The starting design is a 124-residue nanobody aimed at an XRE family transcriptional regulator from Sphingomonas. Residues are numbered sequentially along each chain, without an antibody numbering scheme. Every structure here, and every gain, loss or lack of change, is a computed estimate rather than a measurement.

Target: MPNEGARRLAWWLCEQPRDAMKRLASTLRIEPTTIERWISGDIEPGAEVSYAVSLFTQHAVVTSDWRSPPESGWFDRPAPRTYRKAA

Starting design: QVQLQESGGGLVQAGGSLRLSCAASGRTDSIKISGWFRQAPGKEREFVAAILLRFGLTYDADSVKGRFAISRDNAKNTVYLQMNSLKPEDTAVYYCAAQGSLRSMGRPENYDYWGQGTQVTVSS

The binder sits mainly on the target's helical stretch from A47 to L55. From CDR1, K32 forms a salt bridge with target E48, and I33 rests on target Y51. From CDR2, L52, F55 and L57 cover a largely nonpolar patch of target T27, L28, Y51, A52 and L55. Binder R54 also pairs with E48, while Y59 lies against target H59, Y83 and K85. CDR3 meets Y51 through L102, M105 and a backbone hydrogen bond from R103.

Each mutant is made from, and compared with, the best design so far, called the working design. All swaps are in the binder.

Could I33→W cost the binder some of its grip on the target?

Prediction: Yes, the grip loosens sharply. I33 packs against target Y51, but with tryptophan the binder has no reliable pose. The bulky indole probably lacks room beside that ring. Isoleucine stays.

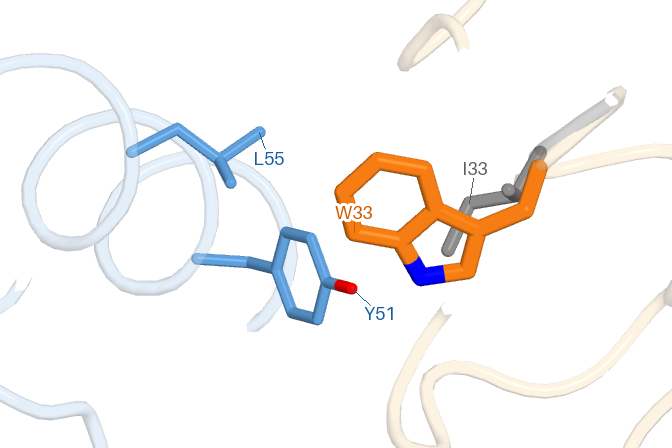
I33→W overlaid on the earlier pose near target Y51 and L55, with the old side chain gray, the new one orange and target residues blue. Each close-up shows one of several predicted models, with close polar atoms joined by dashes; the description keeps to bonds found in a majority of the models.

Will R54→Y/Y59→G/M105→R let the binder engage the target more strongly?

Prediction: No, far less strongly, and no dependable pose emerges. Tyrosine cannot keep R54's salt bridge to target E48, glycine removes the ring lying on target H59, and arginine brings charge to where M105 touches target Y51 and L55. Any of these could be responsible, and all are dropped.

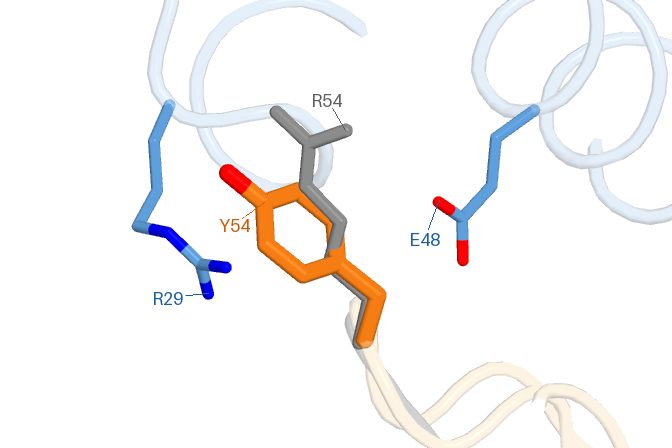
R54→Y overlaid on the earlier pose, with target R29 and E48.

Does the S104→Q variant hold on to the target more tightly?

Prediction: Seemingly yes. In CDR3, serine only grazes target Y51 and A86, whereas the longer glutamine reaches target A87. Binder L57 also gains contact with target F56, so the benefit may include a closer fit elsewhere. Q104 joins the working design.

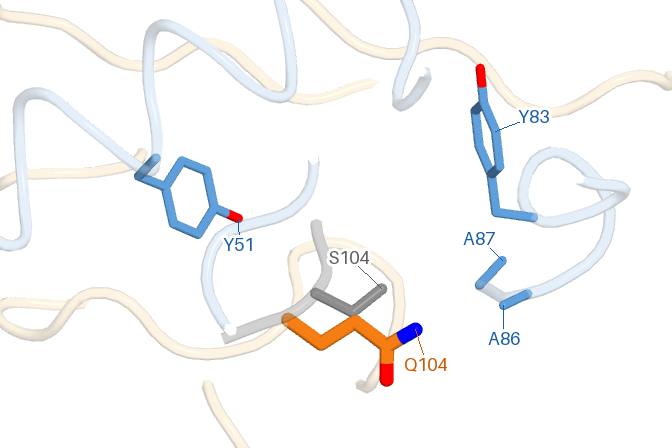
S104→Q with target Y51, Y83, A86 and A87.

Is the R103→K variant a stronger binder?

Prediction: No, it's a weaker binder. Lysine keeps both the positive charge and the backbone hydrogen bond to target Y51, so the contacts leave the loss unexplained. Arginine stays.

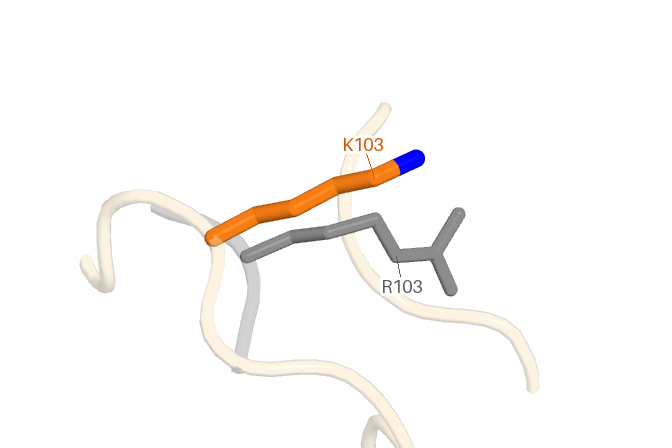
R103→K, with no target residue close enough to draw.

Could L57→F cost the binder some of its grip?

Prediction: Yes, a great deal of it. L57 nestles among target T27, A52, L55 and F56, and the phenylalanine mutant cannot be placed with confidence. Both side chains are hydrophobic, which suggests that size or shape is the trouble. Leucine is kept.

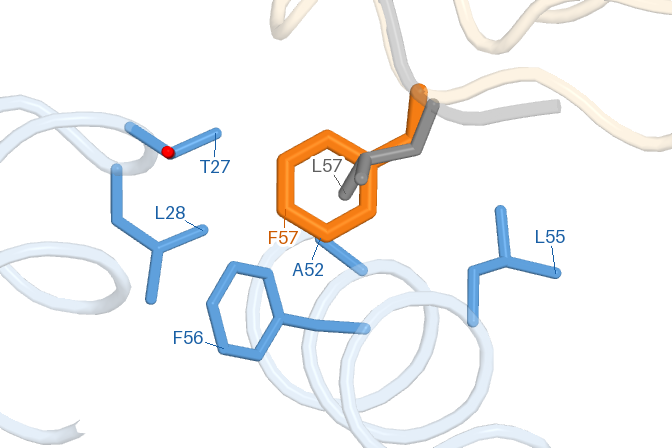
L57→F among target T27, L28, A52, L55 and F56.

Will L102→V let the binder engage the target more strongly?

Prediction: No, less strongly. Leucine spans target A47, E48 and Y51, but the shorter valine misses A47, and binder L57 loses target F56. Binder D62 gains a salt bridge to target K85 and M105 a backbone hydrogen bond to Y51, apparently without making up the difference. L102 remains.

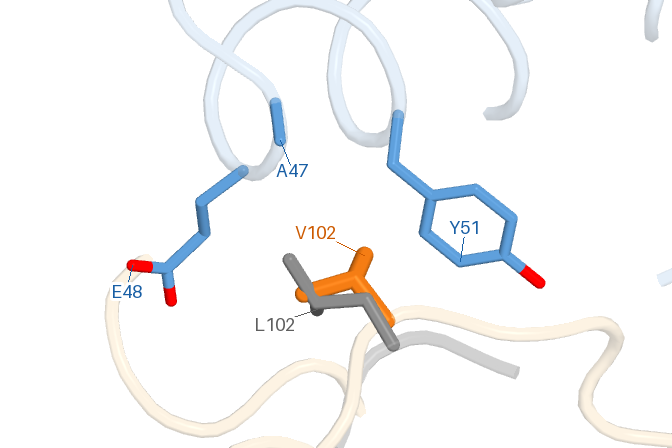
L102→V with target A47, E48 and Y51.

Does the F55→S/L57→F/L102→I variant hold on more tightly?

Prediction: Seemingly not; its grip loosens greatly, and its pose is uncertain. Serine removes the ring covering target L28, E48 and A52, while isoleucine moves the branch point at 102. Since L57→F is already very costly alone, this mutant says little about the other two swaps. None is kept.

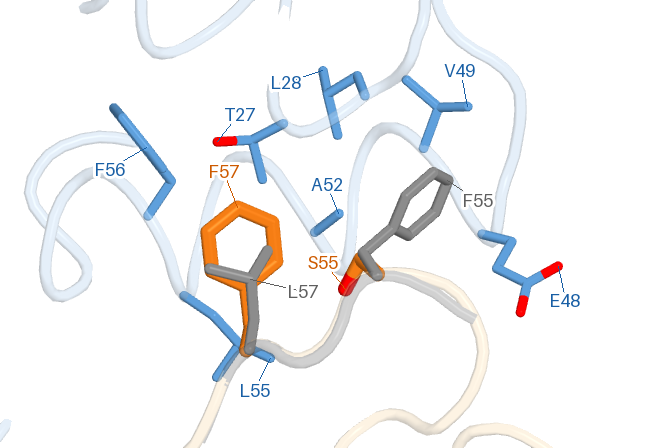
F55→S and L57→F overlaid on the earlier pose, with target T27, L28, E48, V49, A52, L55 and F56.

Is the L102→N variant a stronger binder?

Prediction: No, it's a much weaker one, with no trustworthy pose. Asparagine resembles leucine in outline but puts a polar amide where leucine packs on target A47, E48 and Y51. Taken with valine, this suggests that the position needs both reach and nonpolar character. Leucine stays.

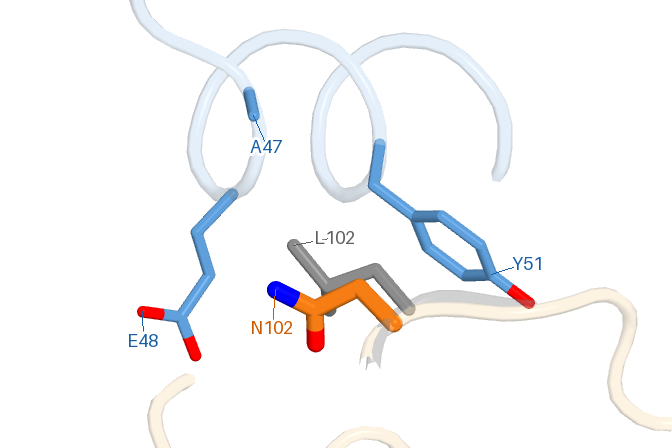
L102→N overlaid on the earlier pose, with target A47, E48 and Y51.

Could K32→D/I33→M/F55→I cost the binder some of its grip?

Prediction: Yes, the grip loosens severely, and no convincing pose remains. Aspartate would replace K32's attraction to target E48 with repulsion. The other swaps reshape the packing on target Y51 and remove the ring beside target L28. The charge reversal is a plausible cause, though it is not tested alone. The mutant is set aside.

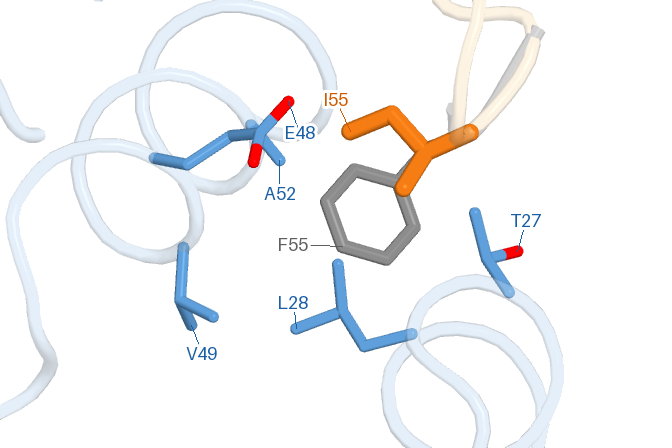
F55→I overlaid on the earlier pose, with target T27, L28, E48, V49 and A52.

Will G106→T let the binder engage the target more strongly?

Prediction: Yes, more strongly. Neither residue makes a steady target contact at this stage, so the contacts offer no explanation. Threonine allows fewer backbone shapes than glycine and might steady CDR3. T106 enters the working design.

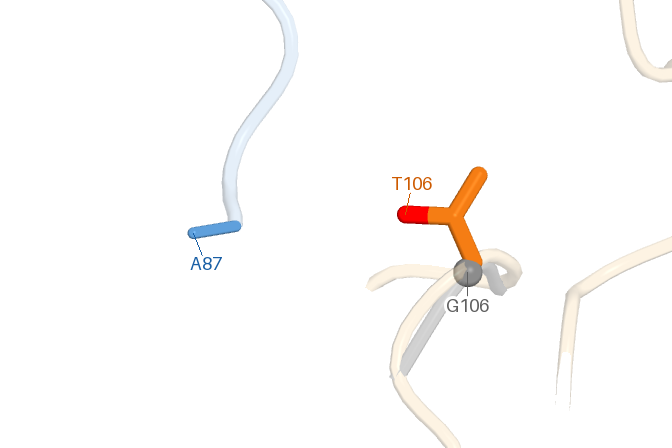
G106→T near target A87.

Does the R103→G/Q104→S/T106→V variant hold on more tightly?

Prediction: Seemingly not; its grip stays similar. Glycine preserves the hydrogen bond to target Y51, which needs only the backbone. Q104 by now just brushes target Y51 and A86, and serine in its place bonds to the backbone of target A87. Valine, like threonine, finds no lasting contact. Gains and losses may cancel, and the working design is unchanged.

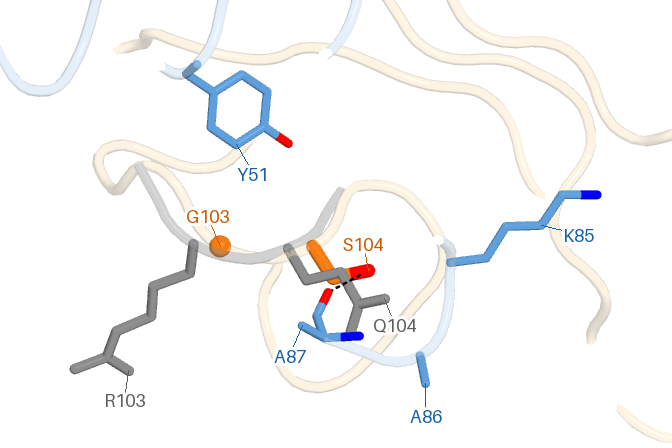
R103→G and Q104→S with target Y51, K85, A86 and A87.

Is the I33→L/L102→Q/R107→I variant a stronger binder?

Prediction: No, it's far weaker and lacks a reliable pose. I33 and L102 both pack on target Y51, whereas R107 only skims target A86 and A87. A polar amide at 102 echoes the asparagine result, but the swaps cannot be judged separately. All are discarded.

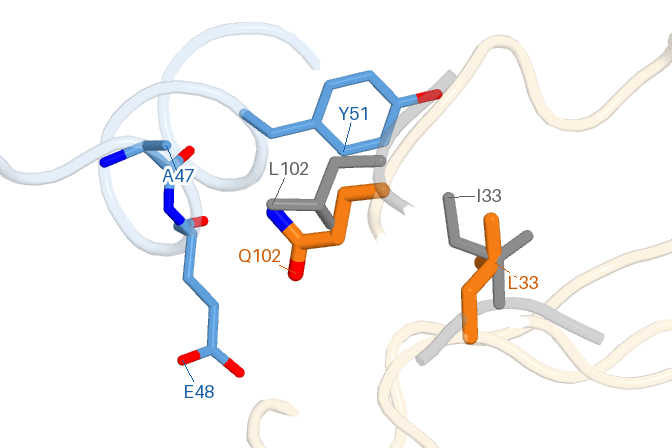
I33→L and L102→Q with target A47, E48 and Y51.

Could L52→Y/T58→Y/R107→W cost the binder some of its grip?

Prediction: Yes, the grip loosens. Y52 keeps leucine's contacts with target Y51, A52 and L55 and adds hydrogen bonding to target E48. W107 settles on target A86, while position 58 still has no steady partner. However, binder R54 loses its backbone hydrogen bond to target R29, and both R54 and F55 stop packing on E48. The larger Y52 may be displacing its neighbours. These swaps are not kept.

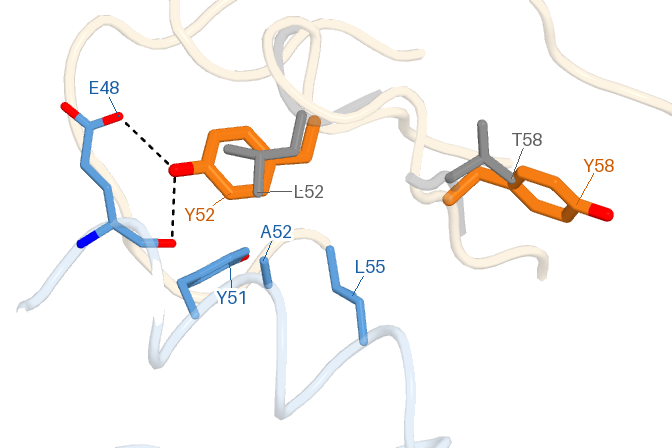
L52→Y and T58→Y with target E48, Y51, A52 and L55.

Will F55→Y/Y59→D/S101→N let the binder engage the target more strongly?

Prediction: Yes, more strongly. Y55 keeps an aromatic ring on target L28, E48 and A52, though it loses phenylalanine's contact with target V49. Binder Y59 at this point merely packs on target H59, whereas D59 hydrogen-bonds to it and forms a salt bridge with target K85. Position 101 has no steady contact either way. The charge pairing is an appealing explanation, but no mutant isolates it. All three swaps join the working design.

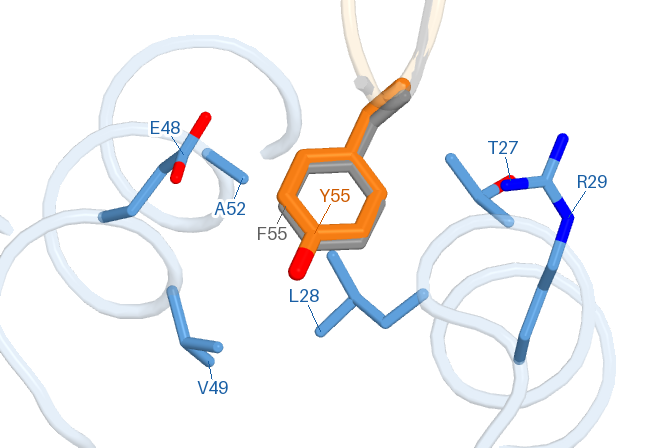
F55→Y with target T27, L28, R29, E48, V49 and A52.

Does the R103→D variant hold on more tightly?

Prediction: Seemingly not; its grip stays similar. The backbone hydrogen bond to target Y51 survives the charge reversal. Positive charge therefore looks unnecessary here, and the earlier loss with lysine remains a puzzle. R103 is retained.

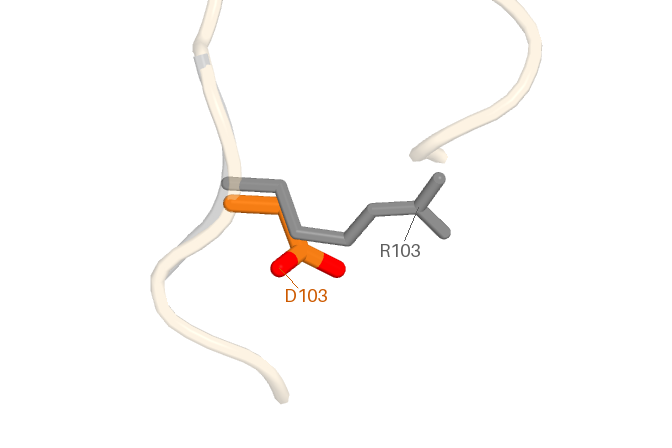
R103→D, with no target residue near enough to show.

Is the Q104→T variant a stronger binder?

Prediction: No, it binds about as well. Both residues only graze target Y51, so there seems little to gain or lose. Q104 stays.

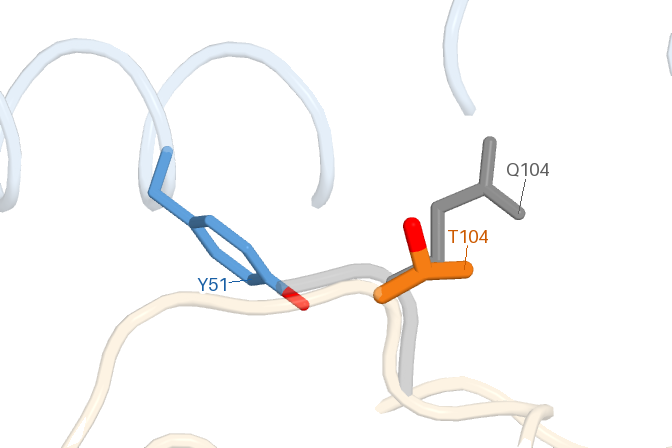
Q104→T beside target Y51.

The best design overall carries F55→Y/Y59→D/S101→N/S104→Q/G106→T and is predicted to bind far better than the start, with a confidently modelled interface.

Final design: QVQLQESGGGLVQAGGSLRLSCAASGRTDSIKISGWFRQAPGKEREFVAAILLRYGLTDDADSVKGRFAISRDNAKNTVYLQMNSLKPEDTAVYYCAAQGNLRQMTRPENYDYWGQGTQVTVSS

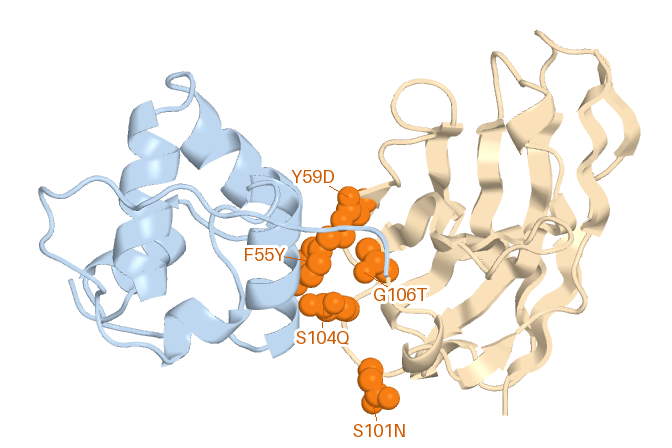
The final complex, with the target pale blue, the binder pale orange and the side chains that differ from the start as orange spheres.

For this target, the predictions favor closely fitted nonpolar side chains around its Y51, A52 and L55, supplied by binder I33, L52, L57, L102 and M105. An aromatic ring at binder position 55 covers target L28, and positive K32 and R54 pair with target E48. Target K85 meets acidic D59 and D62, along with the backbone of D60 and the side chain of T106, although binder K65 places a like charge nearby.

Binder position 103 contributes through its backbone and accepts aspartate, though lysine fares worse. Position 104 tolerates threonine as well as glutamine, and 106 prefers threonine to glycine. The predictions argue against large rings at 33 or 57, and against shorter or polar side chains at 102. More tentatively, they discourage removing the positive charges beside target E48 or adding hydrogen bonds at the expense of neighbouring contacts.